Interviewer: The starting design is a nanobody against the BRCT domain of DNA ligase 4 from Candida glabrata, with each chain numbered sequentially rather than by an antibody scheme.

The target is: VPHFLFHGRIVFLLSDNNNIQKESFMVDAYGGKVTNELSSANLVIVVGAVTQRRINDIRKQISSEVIKQDHPPRIPDMVSEGWLYDCIKQNTQVAEDNYRL

The nanobody starts as: QVQLQESGGGLVQAGGSLRLSCAASGQTFNRYYMGWFRQAPGKEREFVALINLRDDFTYYADSVQGRFTISRDNAETTVYLQMNSLKPEDTAVYYCAAWSPHARDPRELDRYWGQGTQVTVSS

Folding the sequences together gives this model.
């Protein structure tokens, strides 16, 4: 298994129940990094059932940072965890479009 | 480079309504956010409303929440600010803003400003 599948990906794992240990391991094992800071991430993966309220709270947080700066960081769209599993299963980064929230 | 053109400003009585428009144009139409700020005489420019053009999420300053609505027209790359229940303290120059990916580093956005449109709310 290539250790570089997720090279360059800095992943924020969004979960309502903090049950992210498996997904964190998968990201790390395949060459990605996990971050606890949304502003550092270049990918957001939603793990499990996450309420629309929680998703909207994250979108509000992103929006509040955008308005403060002339050159804010671009935070990518959120994708479901299925993207992570399918990338590993297929040993390639699959298109995010079918997993976008 | 993004170019922004505001329209729809004017004089209105307190309690009235007004709709601002902002048309965005440029070499790319790769728009991430558009929004409105305002600046009253003697005050700093302040945030009013933001829309994320990828998912339509809207975000408002507390002072306008429930009275103002930001929306967009996908086909025209135009953003609107519907202002209801206007108060004299809403009097300001309203500026359209847009954020687009930095041409040389798309991990950042650049914010662009329009020239502003005057809104005056009389009592």
């Amino acid at each position: 298994v290539p250790h570089f599948l997720f090279h360059g990906r800095i992943v924020f794992l969004l979960s309502d129940n903090n049950n992210i240990q498996k997904e964190s391991f998968m990201v790390d094992a395949y060459g990605g990094k996990v971050t606890n800071e949304l502003s550092s991430a270049n990918l957001v993966i939603v793990v499990g059932a996450v309420t629309q309220r929680r998703i909207n709270d994250i979108r509000k947080q992103i929006s509040s940072e955008v308005i403060k700066q002339d050159h804010p960081p671009r935070i990518p769209d959120m994708v479901s965890e299925g993207w992570l599993y399918d990338c590993i299963k297929q040993n390639t980064q699959v298109a995010e479009d079918n997993y976008r929230l | 480079q993004v170019q922004l053109q505001e329209s729809g400003g004017g004089l209105v009585q307190a309690g009235g309504s007004l709709r601002l428009s902002c048309a965005a144009s440029g070499q790319t139409f790769n728009r991430y956010y558009m929004g409105w700020f305002r600046q009253a005489p003697g005050k700093e420019r302040e945030f009013v409303a933001l829309i994320n053009l990828r998912d339509d999420f809207t975000y408002y300053a507390d002072s306008v929440q429930g009275r103002f609505t930001i929306s967009r027209d996908n086909a025209e790359t135009t953003v609107y600010l519907q202002m209801n229940s206007l108060k004299p303290e809403d009097t300001a120059v309203y500026y359209c803003a847009a954020w687009s990916p930095h041409a040389r580093d798309p991990r950042e956005l650049d914010r662009y400003w329009g020239q502003g449109t005057q809104v005056t709310v009389s009592s």

How does it sit?

Designer: Every structure and outcome here is a computed prediction, not a measurement. The binder's Y33, F47, L50, F57, Y59 and W99 cover a target helix running from N56 to I67. Binder CDR3 follows the loop beyond it, making backbone hydrogen bonds to target P72 and R74. In CDR2, binder R54 and D55 form salt bridges with target D77 and R59, respectively.

Interviewer: What happens with Y32L in CDR1 and L50Y in CDR2?

Designer: A large predicted loss, with no reliable placement of the binder. Y32 originally hydrogen-bonds to target R74, and L50 rests against target S63 and I67. Leucine cannot make that bond and tyrosine may crowd the helix, but either edit could be responsible.

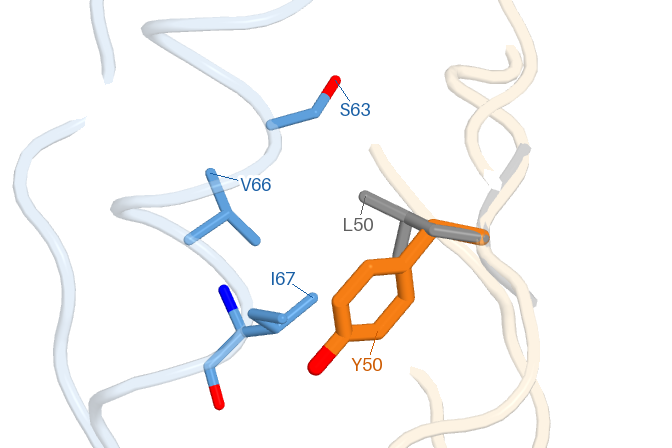
L50Y, overlaid on the earlier pose near target S63, V66 and I67, with the old side chain gray, the new one orange and target residues blue. Dashes in these pictures mark polar contacts in a single prediction; a bond that most other predictions lack is treated as absent in the text.

Interviewer: And R31I in CDR1 with E108M in CDR3?

Designer: The pair is predicted to strengthen binding and becomes the best design so far. Position 31 stays clear of the target with either residue. E108 only grazes the target loop, whereas M108 lies against its P72 and R74. A flexible, nonpolar side chain plausibly suits the proline ring and arginine's hydrocarbon stem, though the edits arrive together.

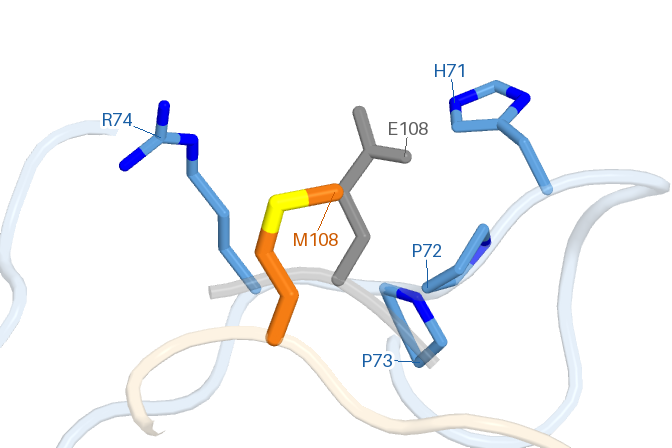
E108M beside target H71, P72, P73 and R74.

Interviewer: How about Y33F in CDR1 with D55P in CDR2?

Designer: That is predicted to be harmful. F33 keeps the tyrosine's contact with target V66 and adds I75. Proline, however, gives up D55's salt bridge to target R59, and binder R54 loses its own to D77. I suspect the lost charge pairing.

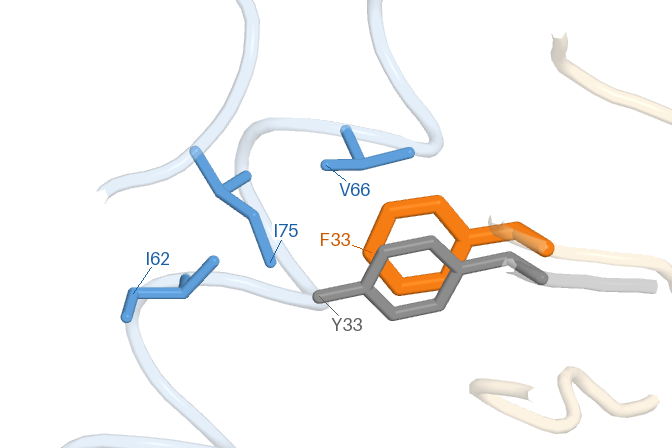
Y33F among target I62, V66 and I75.

Interviewer: What of D55E with L109M in CDR3?

Designer: This variant is predicted to bind more weakly. E55 still pairs with target R59, but its longer side chain approaches the like-charged D77. L109 sits against target P73 and I75, with a backbone bond to P73; M109 bonds to P72 instead. Repulsion or the shifted backbone pairing could explain it.

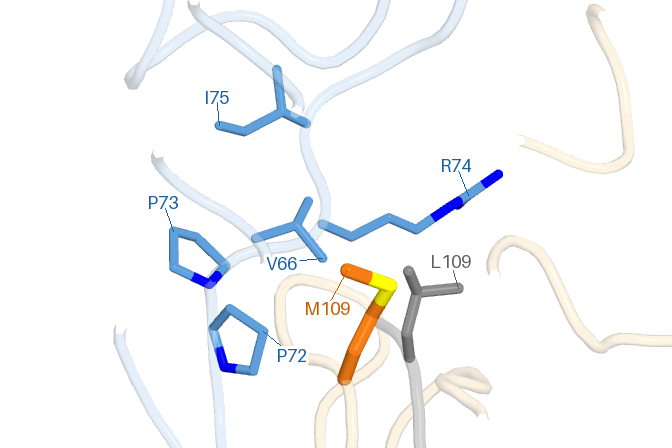
L109M with target V66, P72, P73, R74 and I75.

Interviewer: And L50T alone?

Designer: It gives a predicted loss. Leucine spans target S63, V66 and I67, while threonine reaches only I67. The shorter, more polar side chain probably leaves this largely nonpolar helix face underfilled.

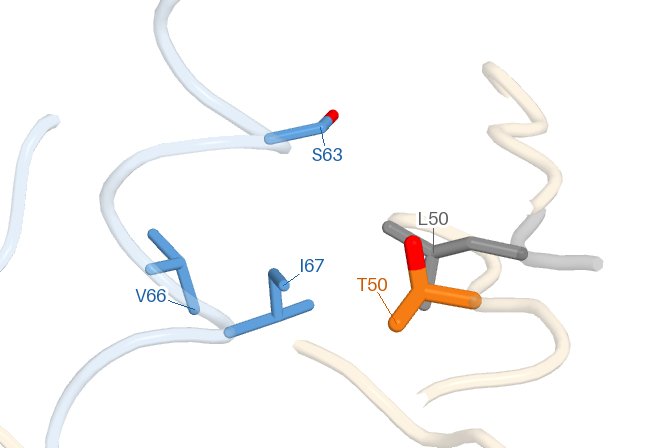
L50T facing target S63, V66 and I67.

Interviewer: What does R107Q do in CDR3?

Designer: It brings a predicted gain and is now the best design so far. R107 places a positive charge near target R74. Glutamine removes it, keeps the backbone bond to target I75, and adds a hydrogen bond to the backbone of N42. Less repulsion and the new bond seem to outweigh binder R54 losing its bridge to target D77.

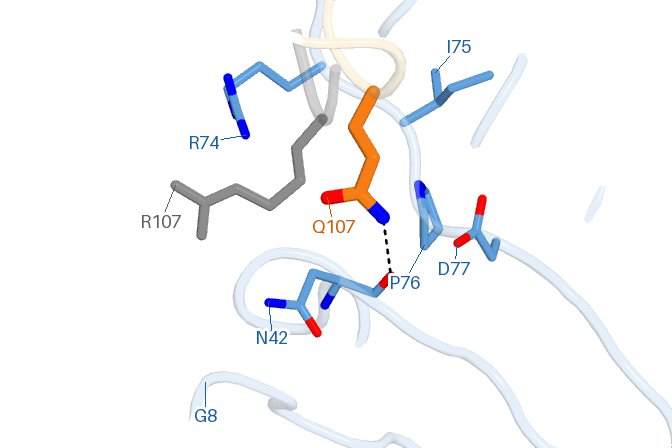
R107Q near target N42, R74, I75, P76 and D77.

Interviewer: Next, N52W in CDR2 with Q107N?

Designer: Together they are predicted to weaken binding greatly. N52 has no consistent target contact, while W52 meets target R59 and I62 and hydrogen-bonds to S63. Meanwhile, N107 lacks glutamine's contacts with target N42, and its backbone partner switches from I75 to R74. That displacement may be costly, but I cannot assign it to one edit.

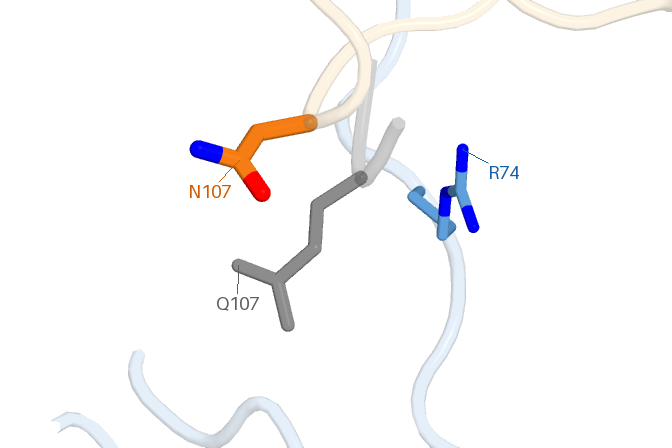
Q107N beside target R74, with the earlier binder overlaid on the new pose.

Interviewer: What about D55R with D105Y in CDR3?

Designer: The predicted effect is harmful. R55 finds a salt bridge to target D77, but faces R59 with a like charge where aspartate attracts it. Y105 loses D105's bridge to target R74 and has no lasting contact in its place. Both acids appear suited to their arginine partners.

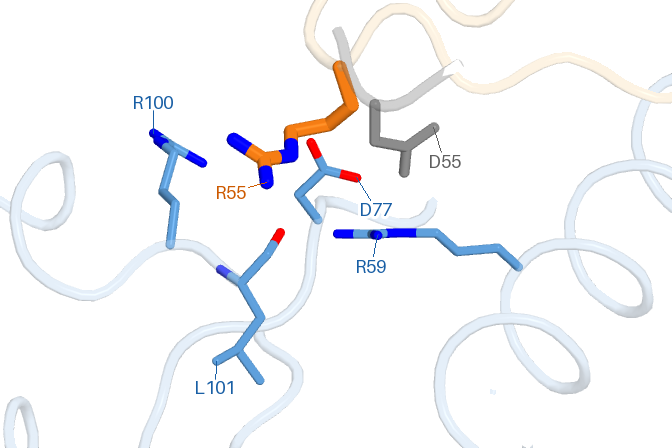
D55R among target R59, D77, R100 and L101.

Interviewer: And N52W by itself?

Designer: A predicted loss, smaller than with Q107N. Tryptophan again reaches target R59, I62 and S63, which asparagine leaves alone, while binder R111 lets go of target Q69. The contacts don't clearly explain the result, but adding more is no guarantee of a gain.

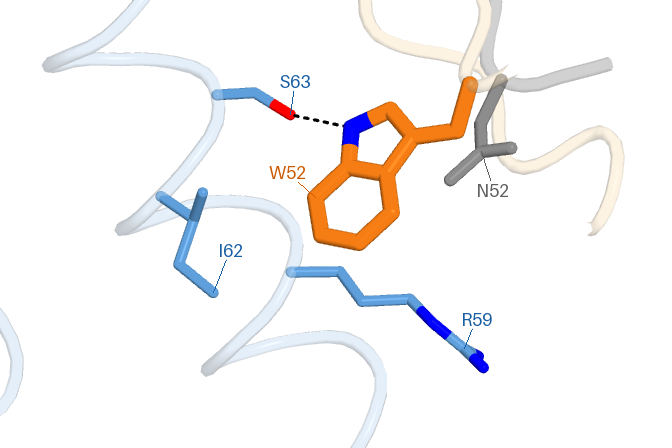
N52W beside target R59, I62 and S63.

Interviewer: How does Y59G in CDR2 fare with L109F?

Designer: It is predicted to be very harmful, and no dependable pose emerges. Glycine removes the ring that covers target K60, S63 and S64. Phenylalanine adds bulk where L109 fits against target P73 and I75. Either could unseat the binder.

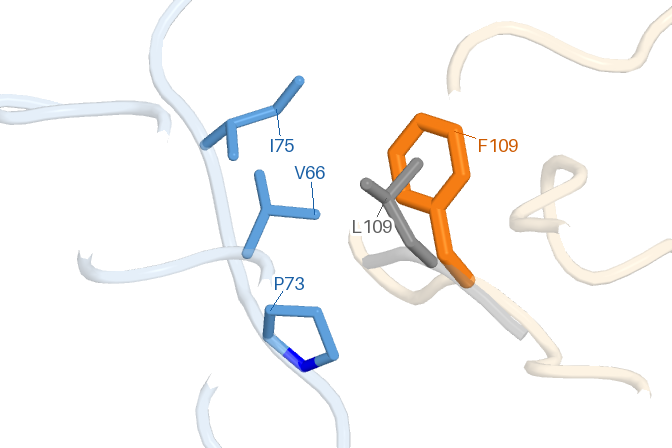
L109F, overlaid on the earlier pose near target V66, P73 and I75.

Interviewer: What if Q107R and M108E restore the starting residues there?

Designer: The variant is predicted to bind much more weakly. R107 loses the hydrogen bond to target N42, and E108 merely brushes the loop where methionine rests on P72 and R74. R31I is still present, which suggests that positions 107 and 108 account for most of the progress so far.

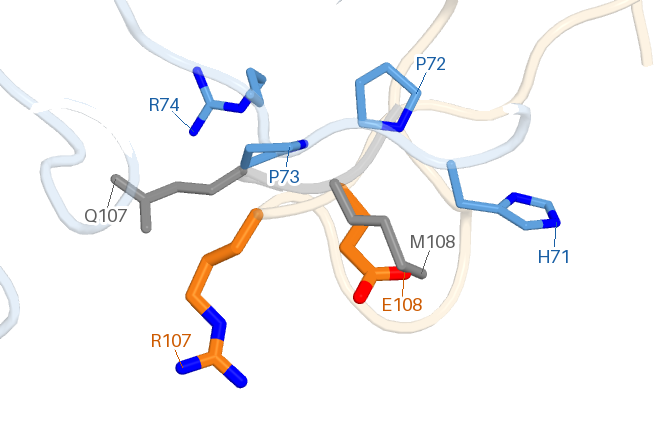
Q107R and M108E by target H71, P72, P73 and R74, with the earlier binder overlaid on the new pose.

Interviewer: What does Y33I do?

Designer: It is predicted to weaken binding. Isoleucine touches target V66 just as tyrosine does, but binder L50 loses target V66 and I67, and binder M108 loses R74. The tyrosine may help seat the rest of the interface.

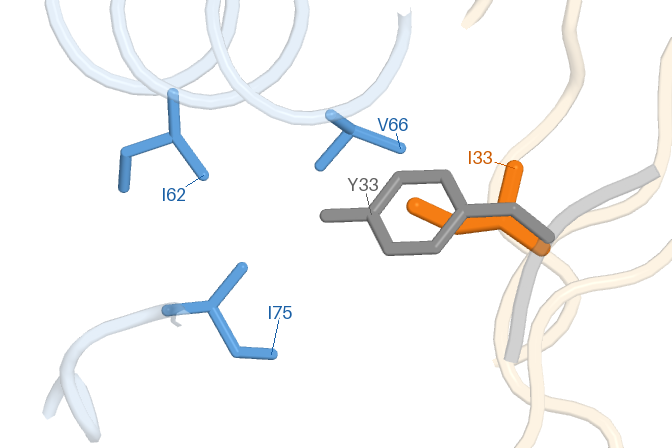
Y33I near target I62, V66 and I75.

Interviewer: And Y33T?

Designer: Here the predicted loss is large. Threonine gives up target V66 and only skims I75, and the same L50 and M108 contacts disappear. Being smaller and more polar than isoleucine, it probably fills this nonpolar site even less well.

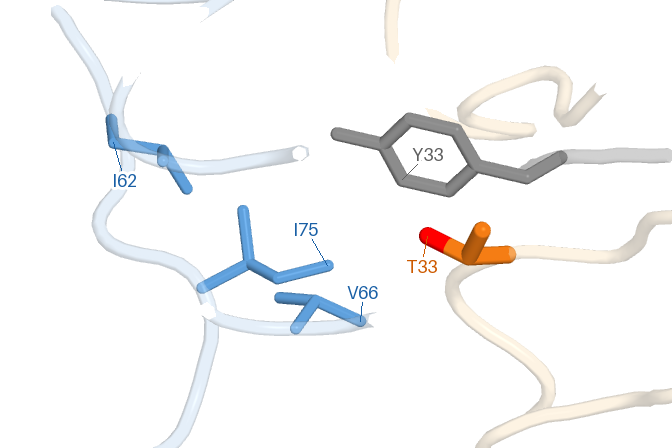
Y33T near target I62, V66 and I75.

Interviewer: What about H102R with Q107N, both in CDR3?

Designer: They are predicted to be helpful and carry forward as the best design so far. H102 makes no regular contact, and R102 only grazes target P72. This time N107 keeps glutamine's bonds and adds a side-chain hydrogen bond to the backbone of target I75. That is a plausible cause, although neither edit is isolated, and asparagine behaves differently alongside W52.

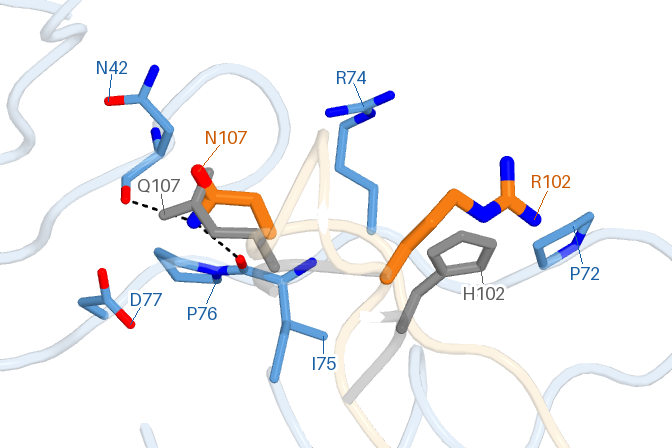
Q107N and H102R with target N42, P72, R74, I75, P76 and D77.

Interviewer: How about R54S with N107I?

Designer: That variant is predicted to bind far more weakly. Serine gives up R54's contact with target R100 and hardly reaches D77. Isoleucine cannot make the amide's hydrogen bonds to target N42 and I75, and its backbone pairs with R74 instead. Losing that anchor is a likely contributor.

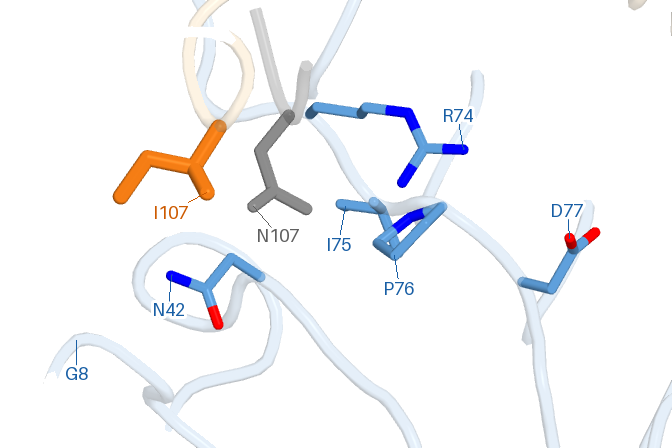
N107I near target N42, R74, I75, P76 and D77.

Interviewer: And Y33R with L109I?

Designer: A large predicted loss, with the binder's position left uncertain. Y33 and L109 both lean on target I75, with V66 and P73 as their other respective partners. A charge in this nonpolar patch could be disruptive, as could isoleucine's branch next to the backbone.

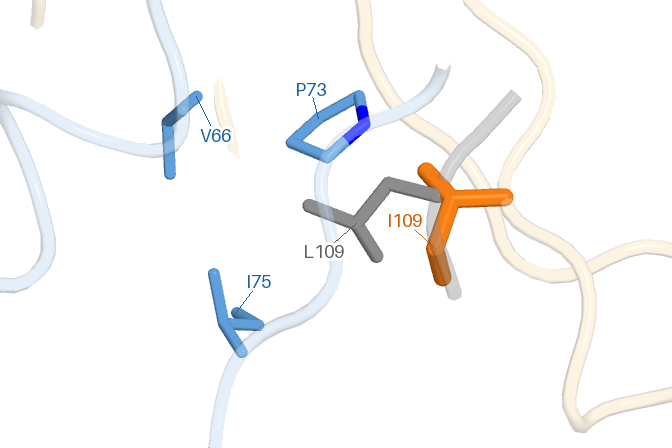
L109I, overlaid on the earlier pose near target V66, P73 and I75.

Interviewer: What happens with Y33H and N107S?

Designer: They are predicted to weaken binding sharply, and the pose moves. Histidine retains target V66 but loses I75. Serine, perhaps too short to stand in for the amide, loses target N42 and switches its backbone bond from I75 to R74. Both edits may contribute.

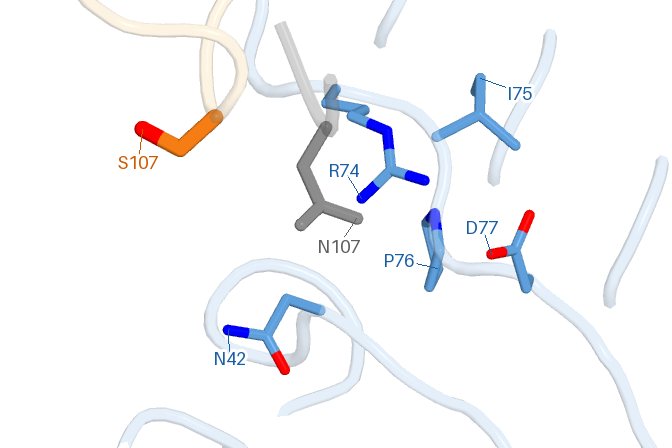
N107S beside target N42, R74, I75, P76 and D77.

Interviewer: And Y33F with L109I?

Designer: This is predicted to be very harmful. F33 preserves the contacts with target V66 and I75, whereas I109 loses leucine's backbone bond to P73 and sits against P72 and I75. That points toward position 109, though the missing tyrosine hydroxyl may matter too.

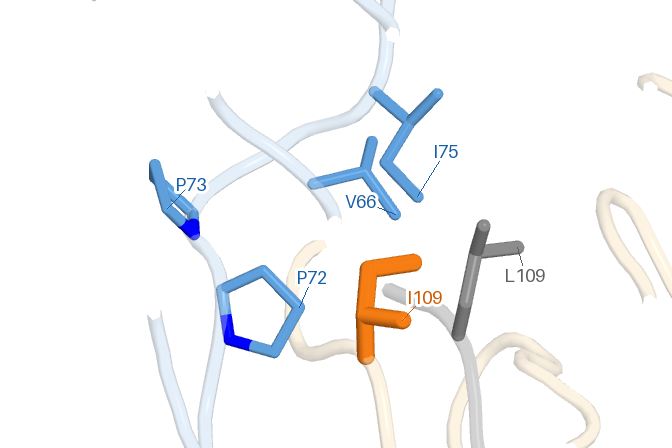
L109I among target V66, P72, P73 and I75.

Interviewer: Which design comes out best overall?

Designer: The one carrying R31I, H102R, R107N and E108M, with a large predicted gain over the start and a confidently modelled interface.

Its sequence is: QVQLQESGGGLVQAGGSLRLSCAASGQTFNIYYMGWFRQAPGKEREFVALINLRDDFTYYADSVQGRFTISRDNAETTVYLQMNSLKPEDTAVYYCAAWSPRARDPNMLDRYWGQGTQVTVSS

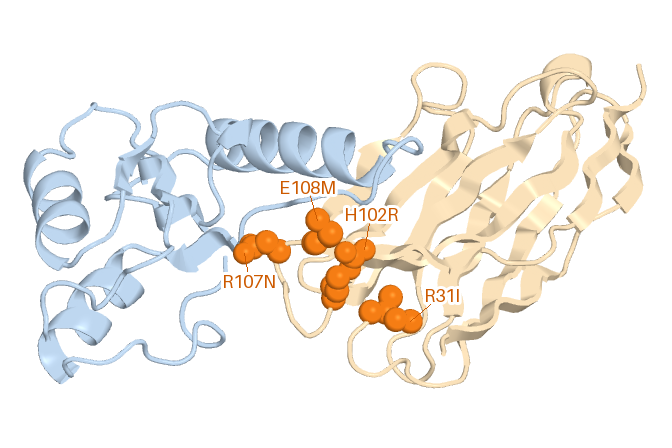
The final complex, with the target pale blue, the binder pale orange and side chains that differ from the start as orange spheres.

Interviewer: So what does this target want from a binder?

Designer: The predictions favor nonpolar and aromatic coverage of its helix. The binder keeps tyrosine at 33 against target V66 and I75, leucine at 50 across S63, V66 and I67, and the rings of F37, F47, F57, Y59 and W99 around them. Shrinking 33 or 50, or putting tryptophan at 52, is predicted to weaken binding.

Along the target loop, they favor a CDR3 whose backbone pairs with P73 and I75. That goes with a neutral amide at binder 107 bonding to target N42, methionine at 108 against P72 and R74, and leucine at 109. Aspartates at binder 55 and 105 complement target R59 and R74. The evidence for 55, 105 and 109 comes only from paired edits, so it is less certain. Avoid placing positive charges beside those two arginines, and avoid edits that slide CDR3's backbone pairing along the loop.